A phenylalanine on a helix of the target sits in the middle of this site, with side chains from several parts of the binder gathered around it. The target is TssJ, a type VI secretion system lipoprotein from Rhodospirillales, and the binder is a helical miniprotein of 68 residues. Every structure and every effect on binding described here comes from computation, with nothing measured at the bench.

The target sequence: MAAPQSRGNAGRGSELTRRAFTMTALGVLLAGAHGCGGDKPPPPPPPPTRVEAKIVAAKDLNPDMRGIPAPLFLRVYTLRAETAFANADFFQLHENDTAILGGDLIKRSELVLRPGETQPLSRELEDEVRFLGLVAAYQEIDRATWRALLPVPQNKTTKVTIELGPRDIVIKPAEEPQEKPKKKG

The starting binder: MFNYSALPPEDQAEVLAAYRESGGLSAPLAGLSEEEAERVVAGLSPEQREKLARFTALMRRLREKQRR

The two are predicted to dock like this:
Amino acid sequence: MAAPQSRGNAGRGSELTRRAFTMTALGVLLAGAHGCGGDKPPPPPPPPTRVEAKIVAAKDLNPDMRGIPAPLFLRVYTLRAETAFANADFFQLHENDTAILGGDLIKRSELVLRPGETQPLSRELEDEVRFLGLVAAYQEIDRATWRALLPVPQNKTTKVTIELGPRDIVIKPAEEPQEKPKKKG
Amino acid sequence: MFNYSALPPEDQAEVLAAYRESGGLSAPLAGLSEEEAERVVAGLSPEQREKLARFTALMRRLREKQRR
Repeated sequence: MAAPQSRGNAGRGSELTRRAFTMTALGVLLAGAHGCGGDKPPPPPPPPTRVEAKIVAAKDLNPDMRGIPAPLFLRVYTLRAETAFANADFFQLHENDTAILGGDLIKRSELVLRPGETQPLSRELEDEVRFLGLVAAYQEIDRATWRALLPVPQNKTTKVTIELGPRDIVIKPAEEPQEKPKKKG
Repeated sequence: MFNYSALPPEDQAEVLAAYRESGGLSAPLAGLSEEEAERVVAGLSPEQREKLARFTALMRRLREKQRR
């Protein structure tokens, strides 16, 4: 039984930069030596594997025993496979993540989110990555949904919203950008 | 290898209480280099350091206990 939550809000679709797109140029070799009928250029490389996430922290994020919201430490693992991550408990990952994840682990990184904060997570991933594993270090870890797993198909861009509630991570598909008439400006 | 789930219930409860009392501060430190961890620890209050040290000592003790 899925109980999907709120959709999050539409942000400004402000992907802007054309300038940085200048020169991931594929070198083209002109090779006429064997050609009868002309050589065609090499096929384009496959698309990168990417994640484009919007991490949205609730205003009542990670409350202490008095109910005061607190910053939340979020760890992101890039993984070849999900099983070791899915089966580990929080303190195993806390104490021994590289040993527990073993050959499944490709990279690890950390983010801190403050109550009410929104952060982007935009990354190109290694070709062998198949999952992101997310671990949120909630203070009330025994009452929290502190783990989330996101499949990331190779050579595709995976777009999601990661909602960090008071005690839970929820991953949702990204909201589609609203299409706006260009003339209105 | 340390296995929280295999601890007796009273030890599990002790870990949870110490972790919560530390405010979860040990999580930012896990996985940092020694240099990075020292910088973070240097920024903590004496109370925060004491609570973190208690959690760290508890985890060391339980790891040793589990090796028996």

That phenylalanine is Phe91, and the first mutant, L16A, shortens a leucine in the binder's first helix that rests against it and the target's Asp142. The modelled interaction gets stronger. Ala16 keeps only Asp142, while nearby the binder's Arg20 picks up the target's Gln139 and its Tyr19 loses hydrogen bonds to the target backbone. Perhaps the smaller side chain lets the helix settle differently. This becomes the working design, the background for further edits.

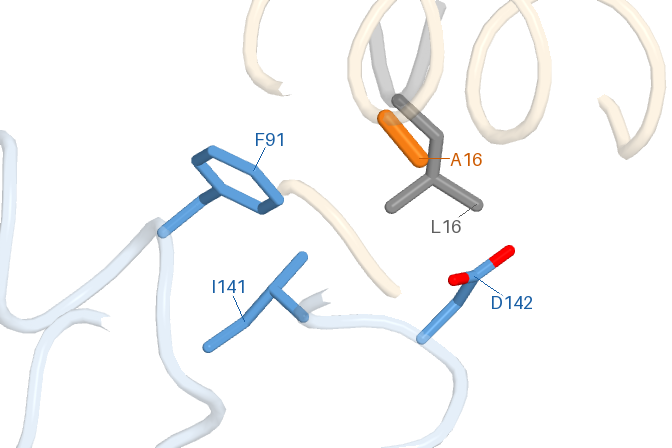
L16A, with the old side chain in gray, the new one in orange, and the target's Phe91, Ile141 and Asp142 in blue. The close-ups each come from a single predicted structure, whose polar contacts are dashed; a bond that most other predictions lack is treated as absent in the text.

Y4Q+A27Q replaces a tyrosine in the N-terminal loop, lying on the target's Asp89 and Phe91, and a second-helix alanine that meets the target's Phe73. By the model, this mutant is far less likely to bind, and it cannot be placed reliably. Lost aromatic packing or crowding at position 27 could each be responsible.

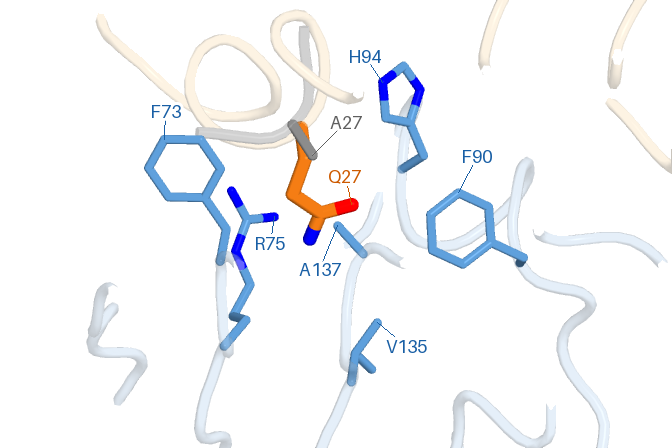
A27Q among the target's Phe73, Arg75, Phe90 and His94.

In the first helix, R20V removes an arginine that runs along the target's Met65, Gln139 and Glu140, forming a salt bridge with the glutamate. The modelled interaction becomes much weaker. No convincing binding mode remains, probably because a short, branched valine supplies neither the reach nor the charge.

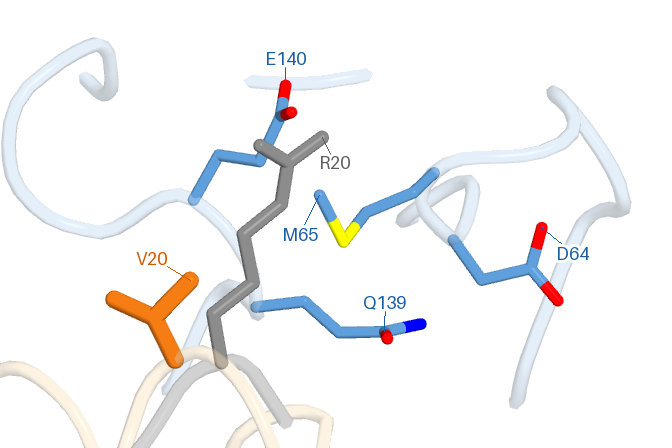
R20V beside the target's Met65, Gln139 and Glu140.

R20S takes the same arginine away from the same partners, this time for a small polar residue. The model rates binding less likely than for the working design. Ser20 only grazes the target's Gln139 and Glu140, which suggests that polarity cannot stand in for a long, charged side chain. Arg20 stays.

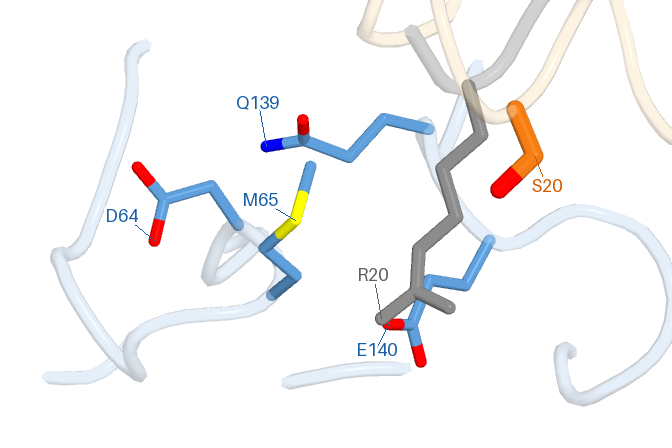
R20S with the target's Met65, Gln139 and Glu140.

P28V+F55L changes a second-helix proline on the target's Phe73 and a fourth-helix phenylalanine on its Phe91 and His94. The modelled interaction is about as strong as before, and neither edit is kept. Val28 still meets Phe73, but Leu55 has no lasting contact. The binder's Phe2 now reaches Phe91, and its Ala27 reaches the target's Phe90 and His94, which may make up the difference.

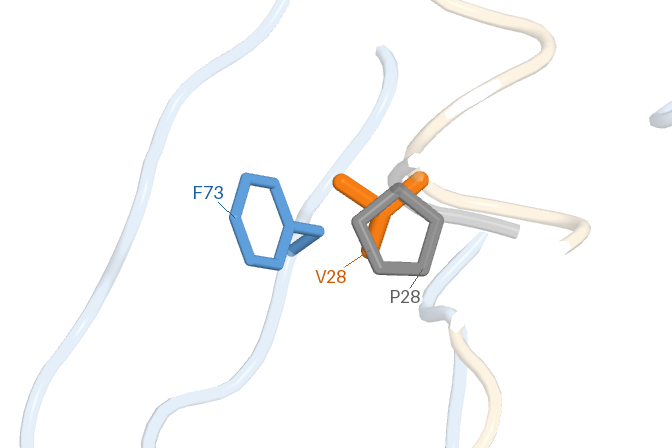
P28V next to the target's Phe73.

Y19A+R63Y alters two helices. The binder's Tyr19 nestles among the target's Phe90, Phe91, Gln139 and Ile141, and Arg63, in the fourth helix, pairs with the target's Glu95. Binding becomes far less likely in the model, which finds no dependable pose. I suspect the space vacated by the tyrosine ring, though this mutant cannot separate the two edits.

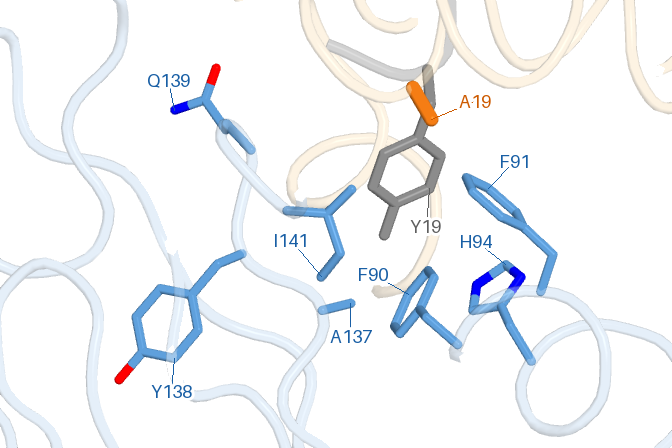
Y19A surrounded by the target's Phe90, Phe91, Gln139 and Ile141.

With V15I+M59F, a first-helix valine on the target's Phe91 and a fourth-helix methionine on its Glu95 both grow. The modelled interaction hardly changes. Phe59 reaches Phe91 as well as Glu95, whereas Ile15 only brushes Phe91, so a gain and a loss may cancel. The working design takes neither.

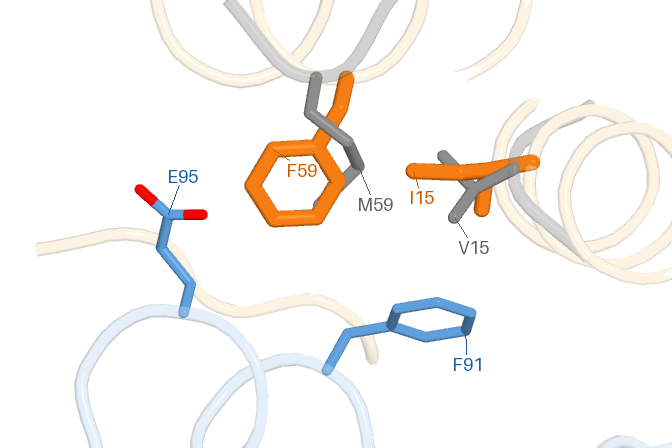
V15I+M59F around the target's Phe91 and Glu95.

G31E puts a side chain on a loop glycine that skims the target's Phe73, Arg75 and Glu110. The result is a much weaker modelled interaction, with no trustworthy placement of the binder. There may be too little room against these strands, Glu110 may repel the new acid, or the loop may need glycine's flexibility. The edit is dropped.

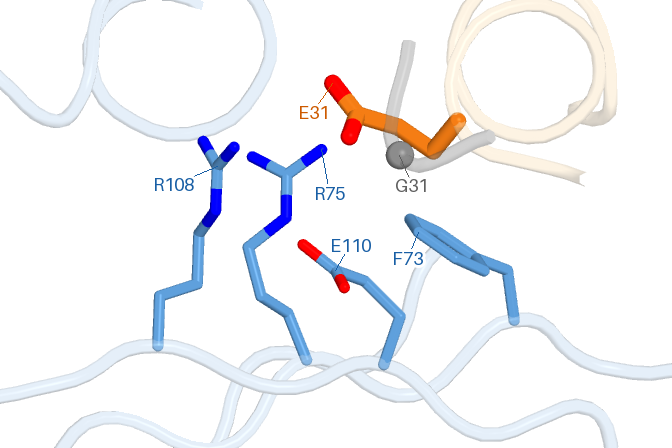
G31E near the target's Phe73, Arg75, Arg108 and Glu110.

Next door, A30D replaces an alanine in light contact with the target's Arg75 and Arg108. The model makes this mutant far less likely to bind, and it is set aside. An acid near two arginines looks attractive on paper, and without a reliable structure the contacts offer no explanation.

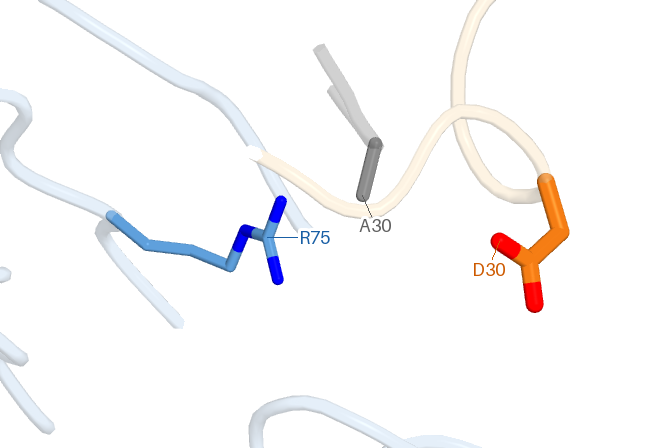
A30D overlaid on the earlier design's pose, with the target's Arg75.

M59Y returns to the binder methionine that leans on the target's Glu95. The modelled interaction gets weaker, so Met59 remains. Tyr59 lies against both Glu95 and the target's Phe91, and hydrogen-bonds to the Phe91 backbone, so the contacts do not account for the loss. Since phenylalanine was tolerated alongside V15I, the cost of burying the hydroxyl is one possibility.

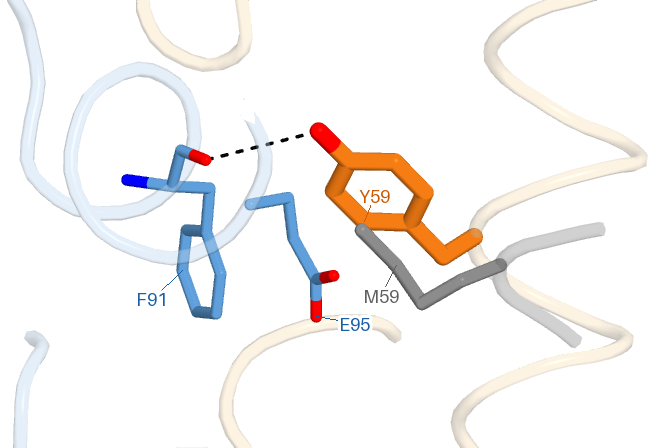
M59Y beside the target's Phe91 and Glu95.

P28R+A30Q exchanges the proline on the target's Phe73 and the loop alanine near its Arg75 and Arg108. This mutant is more likely to bind, by the model, and both edits join L16A in the working design. Arg28 keeps the Phe73 contact, while Gln30 lies against the target's His94 and hydrogen-bonds to its backbone. A longer, neutral amide can donate a bond that aspartate cannot, which may matter here, but neither edit is tested alone.

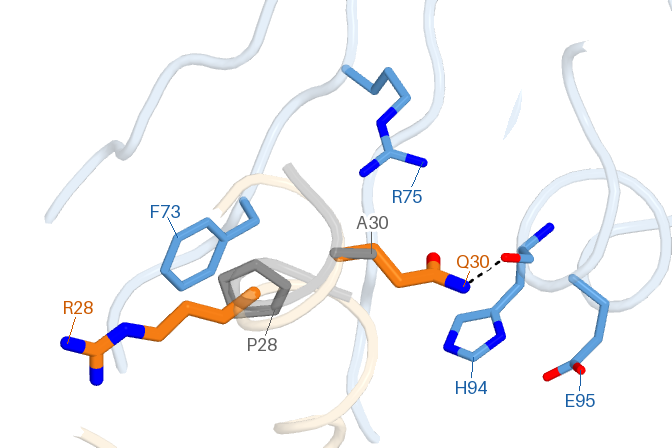
P28R+A30Q with the target's Phe73, Arg75, His94 and Glu95.

F55R puts a charge in place of the fourth-helix ring that covers the target's Phe91 and His94. The modelled interaction weakens. Arg55 trades that packing for a salt bridge to the target's Glu95. Elsewhere, the binder's Tyr19 regains its hydrogen bonds to the target backbone, and its Arg20 stops resting on the target's Glu140. Leucine also lost the packing, in a double mutant that held level, so the charge or these wider shifts may be the trouble. Phe55 is retained.

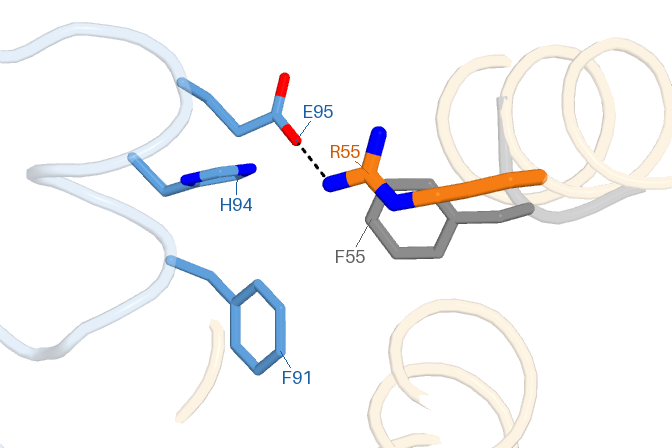
F55R facing the target's Phe91, His94 and Glu95.

E21D shortens a first-helix glutamate that just reaches the target's Met65. By the model, binding is about as likely as before. Asp21 has no persistent partner, as would suit a position on the rim of the interface, and the edit is not carried forward.

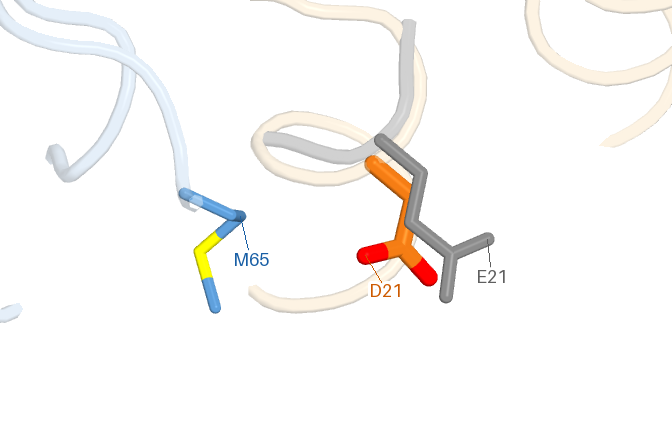
E21D near the target's Met65.

R63A trims away the binder arginine that forms a salt bridge with the target's Glu95. The modelled interaction holds level. Ala63 makes no stable contact, so the bridge seems to contribute little, as is common for ion pairs exposed to water. That adds to my suspicion of Y19A in the earlier pair, although a tyrosine at 63 could do its own harm. The working design keeps Arg63.

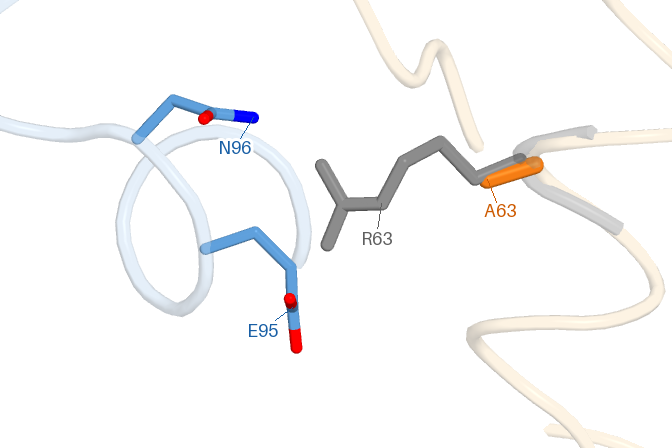
R63A opposite the target's Glu95 and Asn96.

Y19W enlarges the first-helix ring held among the target's Phe90, Phe91, Gln139 and Ile141. The modelled interaction gets stronger, and the edit is adopted. Trp19 keeps all those neighbours, adds the target's His94 and Ala137, and hydrogen-bonds to the backbone of its Tyr138. The binder's Gln30 gains contact with the target's Arg75 and a hydrogen bond to the His94 side chain, while the binder's Phe55 lets go of His94. The indole probably fills this hollow more completely while still offering a hydrogen-bond donor.

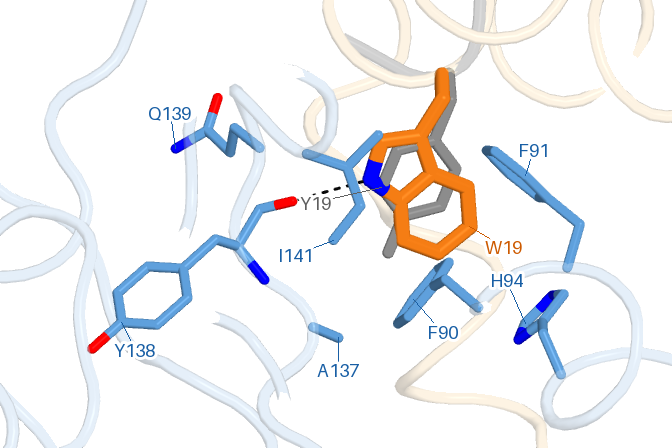
Y19W among the target's Phe90, Phe91, His94, Ala137, Tyr138, Gln139 and Ile141.

The best design overall is therefore L16A+Y19W+P28R+A30Q. Its interface is confidently predicted, and by the model it is far more likely to bind than the starting binder.

The final sequence: MFNYSALPPEDQAEVAAAWRESGGLSARLQGLSEEEAERVVAGLSPEQREKLARFTALMRRLREKQRR

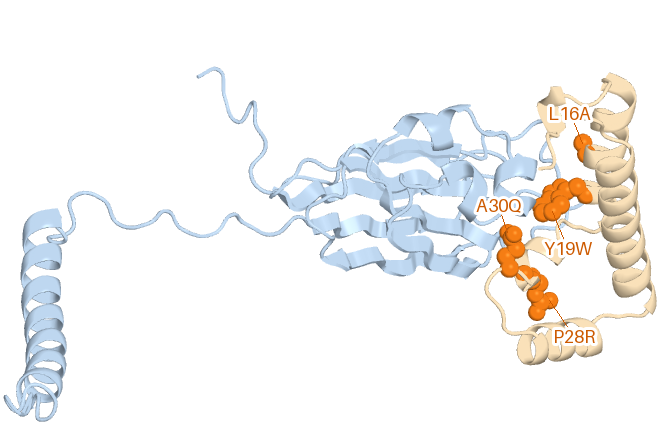
The final complex, with the target in pale blue, the binder in pale orange and the side chains that differ from the start as orange spheres.

For this target, the predictions favor a large aromatic at binder position 19, with tryptophan the best of those tried, seated between the target's Phe90 and Phe91 and its loop from Ala137 to Ile141. On the same binder helix they favor a small residue at 16 and a long arginine at 20, reaching the target's Met65, Gln139 and Glu140. The binder's Tyr4, Val15, Phe55 and Met59 enclose Phe91 in largely nonpolar side chains. On the other flank, the predictions favor arginine at binder position 28 together with glutamine at 30, the first against the target's Phe73 and the second hydrogen-bonded to its Arg75 and His94.

The model disfavors short side chains at binder position 20, acids at 30 or 31, arginine at 55 and tyrosine at 59, as well as the pairs Y4Q+A27Q and Y19A+R63Y. Positions 21 and 63 each tolerate a shorter residue. An added salt bridge or hydrogen bond is no guarantee of better predicted binding here, and the polar contacts that accompany gains come with close packing around the target's His94 and Tyr138.